The target is an AlpA family transcriptional regulator from Pseudomonadota.

Target sequence: MLSQSNLSAELERALIDRHGPMLPSRVLWKVLGYSSAAAWRQSIRRQTVPVPIFKLEGRSGYFALSRDVAQWMAQQRMTATEAADQKGGMS

Starting binder sequence: MRPLSPAQRRGLDAMRRELPAYRIRTRRSPNGFYGAHIRWRPRGRRESPAAWERLIRVLAEHASEALAA

Computed backbone of the complex, before any changes:
């Protein structure tokens, strides 16, 4: 079974490859699994976003490090699919 | 509220040193570091694409240490 940190590293590589080391708001809320931009904004206001976020003045929305998002994704997948499934090979 | 770890301090100090044109305000909670508010500060000079790219590189290099819980 892949450890959480091994899965996290694989997911981080995929996110960096597609979006770079920082995820902009327009992809961030989708990757975090919010159903809408409005749900995302509510989560920010209530401080329930599961990863650290940056406000970069002059840019729209919030940003997060691909590393932090990948760690969160790995945690969610491991919790939901304990020992059963994996996302190896990019397929 | 916990004090910053040595790694967090190094990361934050590096970001501030490498990004003098940006104001970096940390966001913290009783349980850790929640992120940062980062602002372009120079008067009469717009943030260039190169400056923004440098911001992203510096954050990617150091912010993991600065944001580590």
């Amino acid at each position: 079974m892949l450890s959480q940190s091994n899965l996290s590293a694989e997911l981080e590589r995929a996110l960096i490859d597609r979006h770079g080391p920082m995820l902009p708001s327009r992809v961030l809320w989708k990757v975090l699994g919010y159903s809408s931009a409005a749900a995302w904004r509510q989560s920010i206001r209530r401080q329930t976003v599961p990863v650290p976020i940056f406000k970069l003045e002059g840019r729209s929305g919030y940003f997060a490090l691909s590393r932090d998002v990948a760690q969160w994704m790995a945690q969610q997948r491991m919790t939901a699919t304990e020992a059963a499934d994996q996302k190896g090979g990019m397929s | 509220m916990r004090p910053l770890s040595p790694a967090q301090r190094r990361g934050l100090d590096a970001m501030r040193r490498e990004l003098p044109a940006y104001r970096i305000r940390t966001r913290r909670s009783p349980n850790g570091f929640y992120g940062a508010h980062i602002r372009w500060r120079p008067r009469g000079r717009r943030e260039s694409p190169a400056a923004w790219e440098r911001l992203i590189r510096v954050l990617a290099e150091h912010a993991s240490e600065a944001l580590a819980a």

Every structure here, and every gain, loss or tie in binding, is computed rather than measured.

## Design 1: W52E

For binding to the target, W52E is predicted to be neutral. In the starting design this tryptophan, on the binder's second helix, rests against target R59 and F63. Glutamate gives up F63 but stays against R59 and forms a salt bridge with it, so a charge pair may be making up for the lost aromatic surface. The starting design remains the best so far.

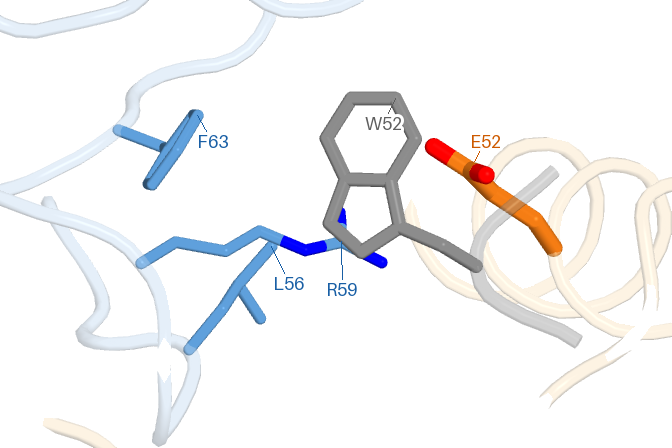
W52E beside target L56, R59 and F63, with the old side chain in gray, the new one in orange and the target's residues in blue. Here and below, any dashes link polar atoms that lie close in one sampled model; the text goes by what most predictions agree on, which may be fewer bonds.

## Design 2: R27I and L59W

With R27I and L59W, the binder's modelled hold on the target loosens. Binder R27, on the first strand, only grazes target Q47, while L59, on the second helix, sits against target M22. The variant has no reliable placement, so we cannot read its contacts. I suspect tryptophan is too bulky for the leucine's space, but the two mutations are not separated, and neither is kept.

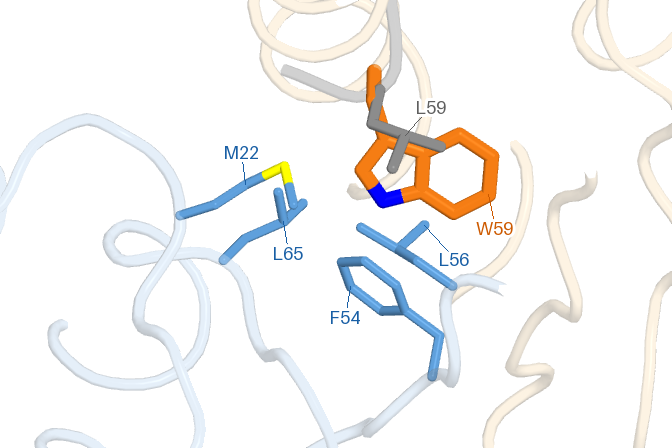
L59W among target M22, F54, L56 and L65.

## Design 3: Y34Q

For the Y34Q variant, we'd expect binding on par with the best design so far. The tyrosine, on the binder's second strand, just brushes target P52 and I53, and glutamine does the same. The aromatic ring seems to add little to the interface. The mutation is not carried forward.

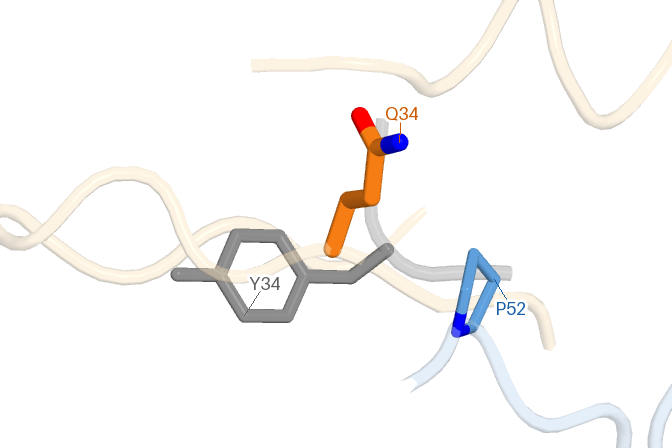
Y34Q near target P52.

## Design 4: A63Q

Set against the best design so far, A63Q comes out weaker in the prediction and is dropped. The alanine, on the binder's second helix, lies against target F54, and with glutamine the model cannot settle on a complex. A methyl group suits a close approach to a phenyl ring, where a longer, polar side chain probably has trouble fitting.

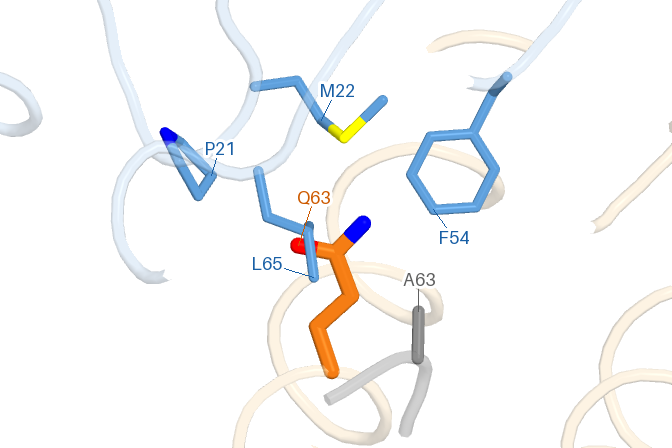
A63Q laid onto the earlier design's pose, with target P21, M22, F54 and L65.

## Design 5: I38K and E47D

Think of I38K with E47D as a predicted downgrade to binding. Binder I38, on the second strand, makes main-chain hydrogen bonds to the backbone of target K55 and E57, and its side chain leans on target L56. Binder E47, in a loop, forms a salt bridge with target R59.

The variant's pose is too uncertain to interpret. Lysine would put a charge beside a hydrophobic neighbour, and aspartate would shorten the reach toward the arginine. Either could contribute, and both are left behind.

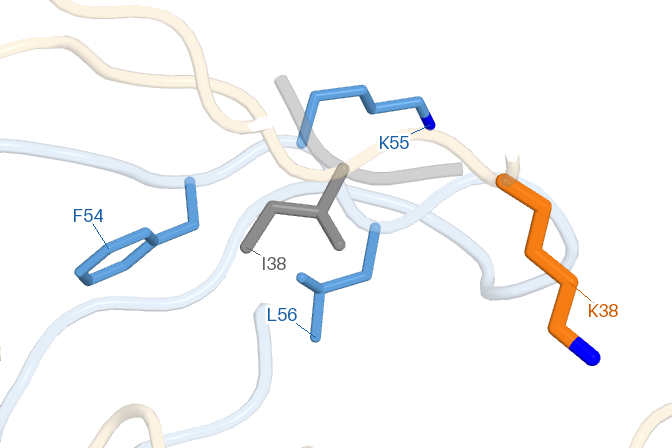
I38K laid onto the earlier design's pose, with target F54, K55 and L56.

## Design 6: Y34L and E47L

Versus the best design so far, the variant with Y34L and E47L is predicted to be an equally good binder. Neither leucine keeps a lasting contact, so the light touch on target P52 and I53 goes, as does the salt bridge to target R59. Elsewhere, binder S29 meets target Q47, and binder A63 shifts from target F54 to L65. The salt bridge looks dispensable, at least with these rearrangements. The starting design stays in place.

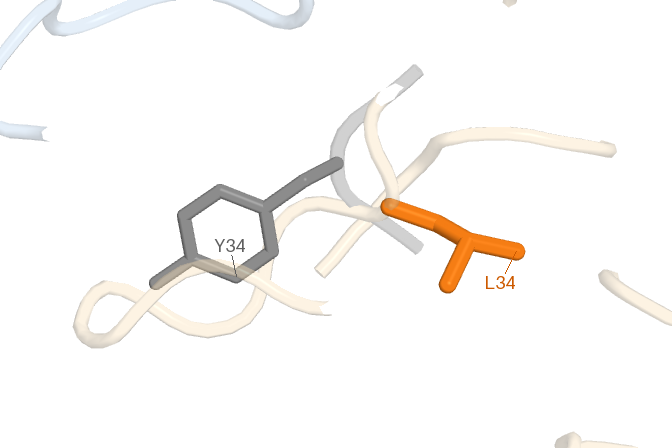
Y34L, with no target residue close enough to be drawn.

## Design 7: A36T and R39K

For binding to the target, A36T and R39K together are computed to be neutral. Both lie on the binder's second strand. A36 pairs with the backbone of target I53 and K55 and touches target F54, whereas threonine retains only the pairing with K55. Lysine at binder position 39 lies along target E57, as the arginine does.

Binder A63 also loses target F54, but binder R27 gains a salt bridge to target E57, and binder F33 reaches target I53 and F54. The gains and losses may cancel, and the pair is not kept.

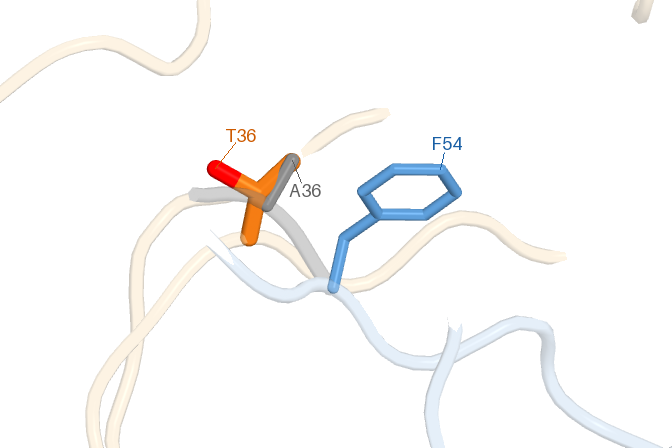
A36T beside target F54.

## Design 8: R39N and I56V

With R39N and I56V, the binder's predicted hold on the target is essentially unchanged. Asparagine preserves the arginine's contact with target E57 and adds a hydrogen bond to it. On the binder's second helix, valine covers target P21 and M22 just as isoleucine does. The extra bond brings no evident benefit, perhaps because it only replaces bonds to water. We continue from the starting design.

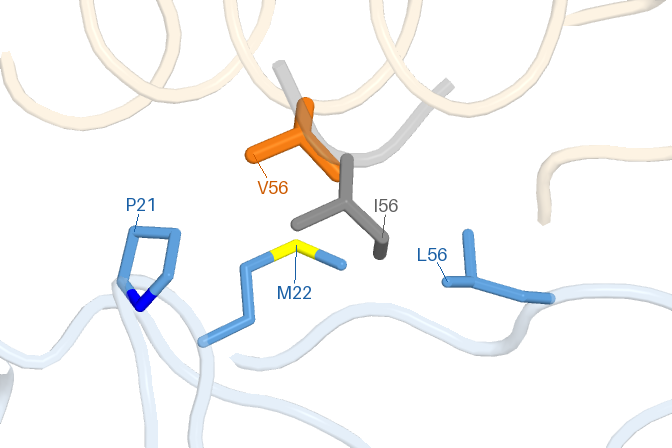
I56V with target P21, M22 and L56.

## Design 9: G35A and H37V

For the variant with G35A and H37V, we'd expect binding to match the best design so far. On the binder's second strand, alanine turns glycine's glancing approach to target I53 into proper packing, and valine keeps histidine's contact with target K55 while adding E57.

Further off, binder R27 hydrogen-bonds to target Y62, binder L59 meets target L65, and the backbone of binder A60 bonds to target R67. The added contacts do not explain the tie, and neither mutation is retained.

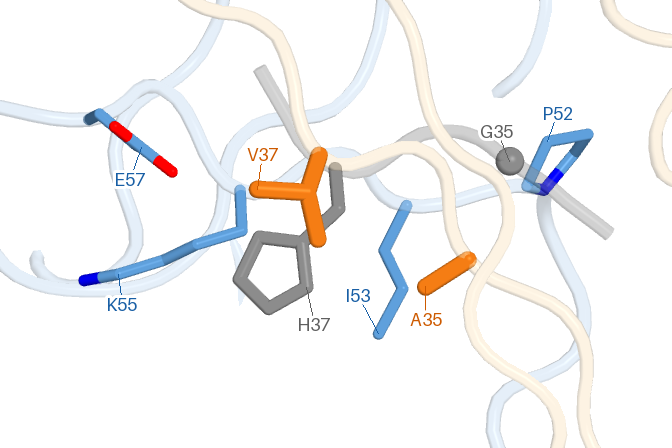
H37V and G35A with target P52, I53, K55 and E57.

## Design 10: R27A and I38S

Compared with the best design so far, R27A with I38S is computed to be far weaker and is discarded. No dependable complex emerges. Binder R27 has only a faint contact with target Q47 to lose, so my suspicion falls on binder I38, although it is not tested alone.

Serine can still make backbone hydrogen bonds, but it offers target L56 little hydrophobic surface and favours a strand less than isoleucine does. Both designs that put a polar residue here fare badly.

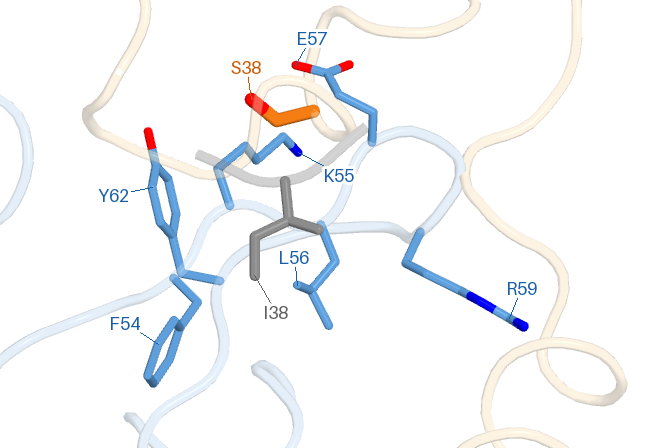
I38S laid onto the earlier design's pose, with target F54, K55, L56, E57, R59 and Y62.

## Design 11: P30R and Y34L

Think of P30R with Y34L as a large upgrade to predicted binding. The proline, in the loop before the binder's second strand, has no stable contact with the target. Arginine hydrogen-bonds to the backbone of target R46, lies against target Q47, and bonds to Q47 through its own backbone. Binder L34 again lets go of target P52 and I53, and binder A63 again moves from target F54 to L65.

Those last changes also appear in design 6 without a gain, which points toward the newly anchored loop, though P30R is never isolated. Both mutations are carried forward in what is now the best design so far.

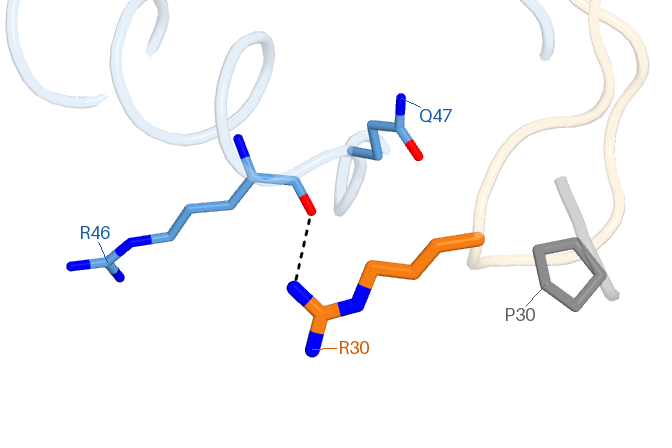
P30R with target R46 and Q47, the old binder laid onto the new pose.

## Design 12: I56V and A68S

Versus the best design so far, the variant with I56V and A68S is predicted to be the stronger binder. In this background binder I56 contacts only target M22, while valine reaches both P21 and M22. Near the binder's C terminus, serine skims target P52, where alanine has no steady partner.

These are modest changes that only partly explain the result. I56V is also part of the tie in design 8, so the gain could come from the serine, the new background or the combination. Both mutations are kept.

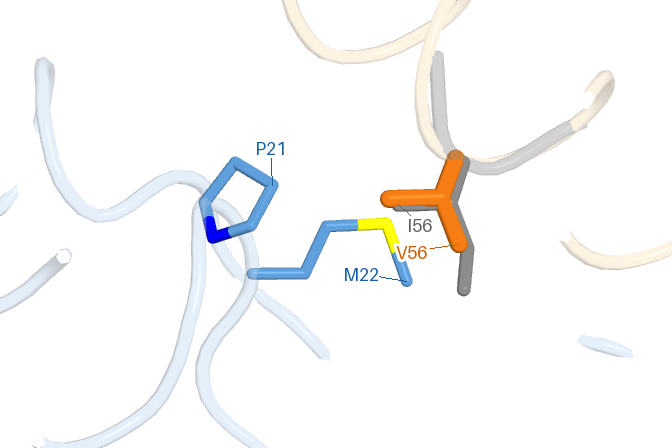
I56V against target P21 and M22.

## Design 13: L55I and L67W

For binding to the target, L55I with L67W is predicted to be strongly detrimental. Both sit on the binder's second helix, where L55 is only marginally in touch with target L56 and L67 nestles against target P52 and F54. The variant cannot be placed with confidence. A beta-branched residue may strain the helix at position 55, and tryptophan may crowd its far end. Neither is adopted.

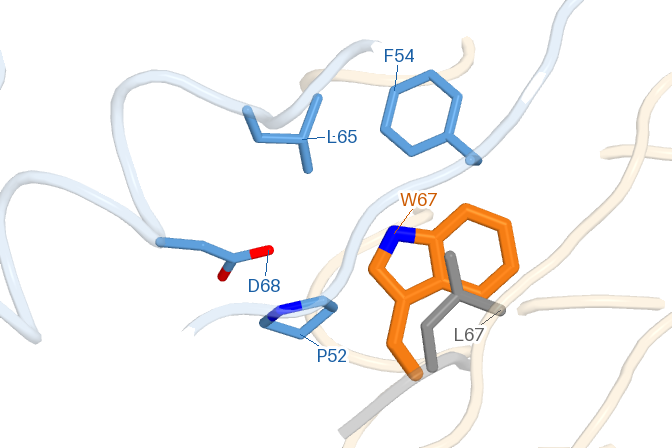
L67W among target P52, F54, L65 and D68.

## Design 14: G35Q

With G35Q, the binder's modelled hold on the target tightens. Glycine on the second strand scarcely reaches target I53, whereas glutamine lays its side chain against it. Here the credit belongs to a single mutation, and it joins the best design so far.

Glutamine's methylene groups probably cover some of the isoleucine, and replacing glycine may steady the strand. Alanine also reaches target I53 in design 9 without a gain, so length may matter, though that design differs elsewhere too.

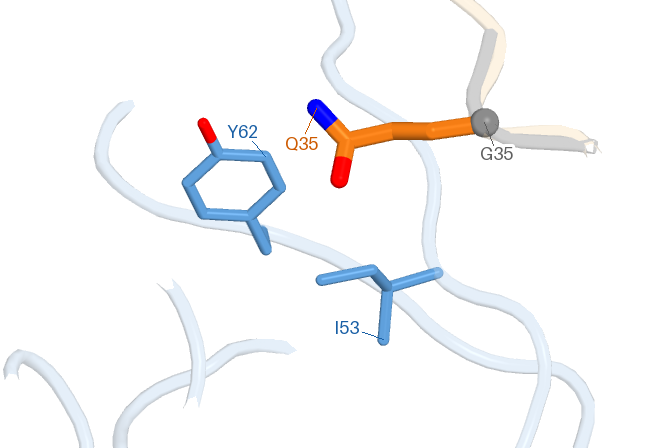
G35Q with target I53 and Y62.

## Design 15: N31D

For the N31D variant, we'd expect binding to be far weaker than that of the best design so far. The asparagine, in the binder's loop next to R30, hydrogen-bonds to the backbone of target V49. Aspartate loses that bond and only brushes target Q47, T48 and V49.

The two side chains have nearly the same shape, but aspartate has no amide to donate a hydrogen bond. The likely trouble is a negative charge facing a backbone carbonyl that needs a donor. Asparagine stays.

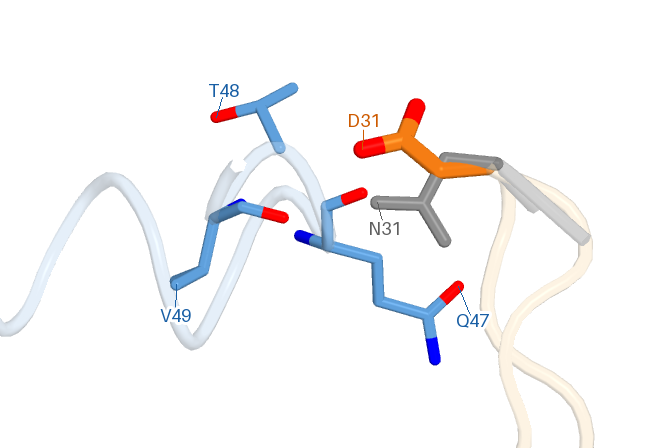
N31D beside target Q47, T48 and V49.

## Design 16: N31V and L67W

Against the best design so far, N31V with L67W is weaker in the prediction and is set aside. Valine touches target T48 but loses the bond to the backbone of target V49, which again suggests that binder position 31 needs a donor. Tryptophan keeps the leucine's contacts with target P52 and F54. It can evidently be accommodated in this model, so we should be cautious about blaming it alone for design 13.

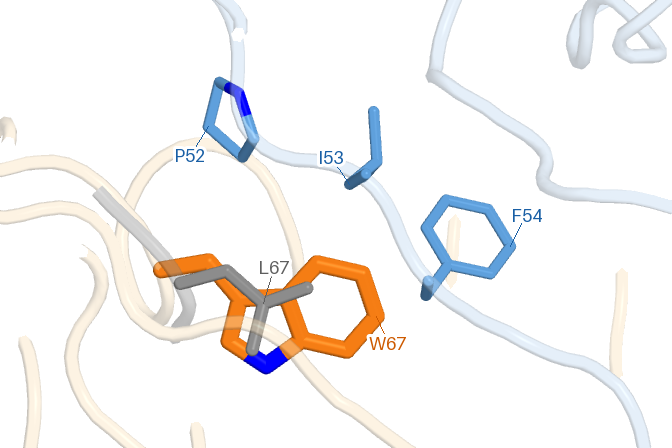
L67W with target P52, I53 and F54.

## Design 17: F33R and W52Q

Think of F33R with W52Q as a severe downgrade to computed binding. Binder F33, on the second strand, spreads its ring over target P50, V51 and P52. Arginine stays against V51 and P52 and bonds to the backbone of target V49 and P50, but binder N31 loses its own bond to V49. Meanwhile, binder W52 by now contacts target M22, L56 and R59, and glutamine manages only a slight touch on R59.

The new polar bonds apparently fail to repay the lost aromatic packing and loop bond. We cannot divide the cost between the mutations, and neither is kept.

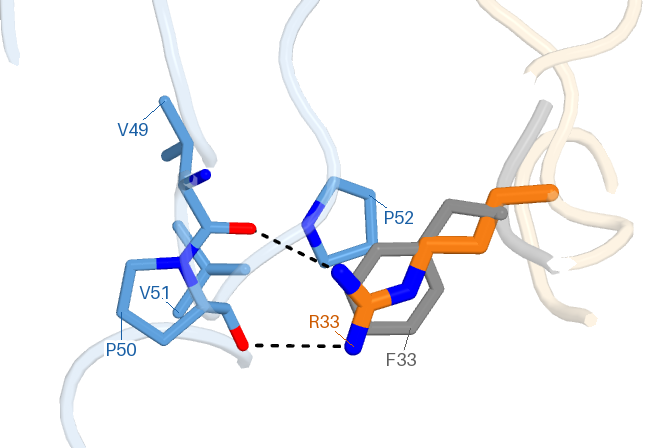
F33R with target V49, P50, V51 and P52.

## Design 18: F33I and L59Y

Versus the best design so far, the variant with F33I and L59Y is predicted to be much the weaker binder. Beforehand, binder F33 covers target P50, V51 and P52, and binder L59 fits against target M22 and F54. Afterwards there is no trustworthy pose to inspect. Isoleucine lacks the flat face that suits proline rings, and tyrosine may be too large at position 59, as suspected for tryptophan in design 2. Both mutations are dropped.

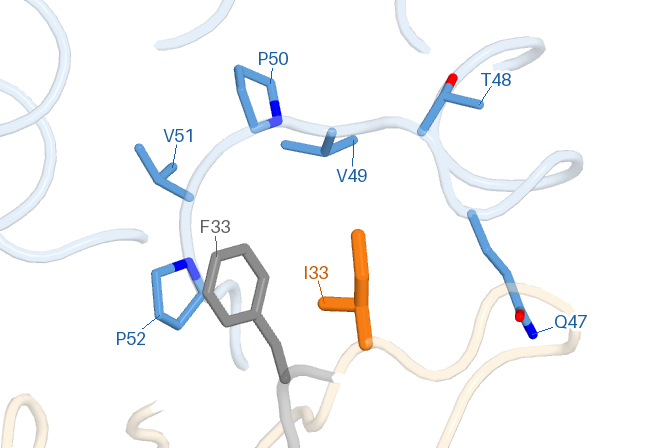
F33I laid onto the earlier design's pose, with target Q47, T48, V49, P50, V51 and P52.

## What this target wants from a binder

The best design overall is design 14, which carries P30R, Y34L, G35Q, I56V and A68S. It is predicted to bind far better than the start, and its interface is modelled with confidence.

Final binder sequence: MRPLSPAQRRGLDAMRRELPAYRIRTRRSRNGFLQAHIRWRPRGRRESPAAWERLVRVLAEHASEALSA

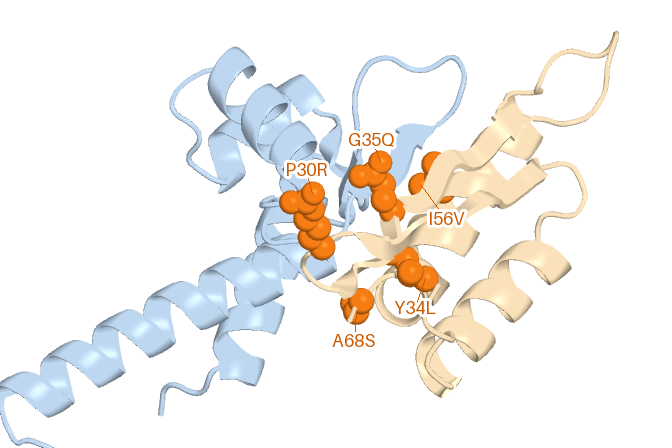
The whole final complex, with the target in pale blue, the binder in pale orange and the side chains that differ from the start as orange spheres.

The predictions favour a binder strand that pairs with the target's backbone at K55 and E57, here through binder A36 and I38. Along that strand they prefer a hydrophobic side chain at 38 against target L56, glutamine over glycine at 35 against target I53, and an aromatic ring at 33 over target P50 to P52. In the preceding loop they favour hydrogen-bond donors, with arginine at 30 for target R46 and Q47, and asparagine at 31 for the backbone of target V49.

On the binder's second helix, the favoured side chains are nonpolar and mostly modest in size: leucine at 59 against target M22 and F54, alanine at 63 against target L65, and leucine at 67 against target P52 and F54. Binder W52 covers target M22, L56 and R59, although glutamate is tolerated there in the starting design. Hydrogen bonds from the backbone of binder A60 to target R67 and from binder S64 to target D68 complete this face.

Binder positions 34, 37, 39 and 47 look more forgiving. The predictions argue most directly against aspartate at 31 and glutamine at 63. From paired mutations, and so with less certainty, they also argue against polar residues at 38, large aromatics at 59 or 67, and giving up the ring at 33.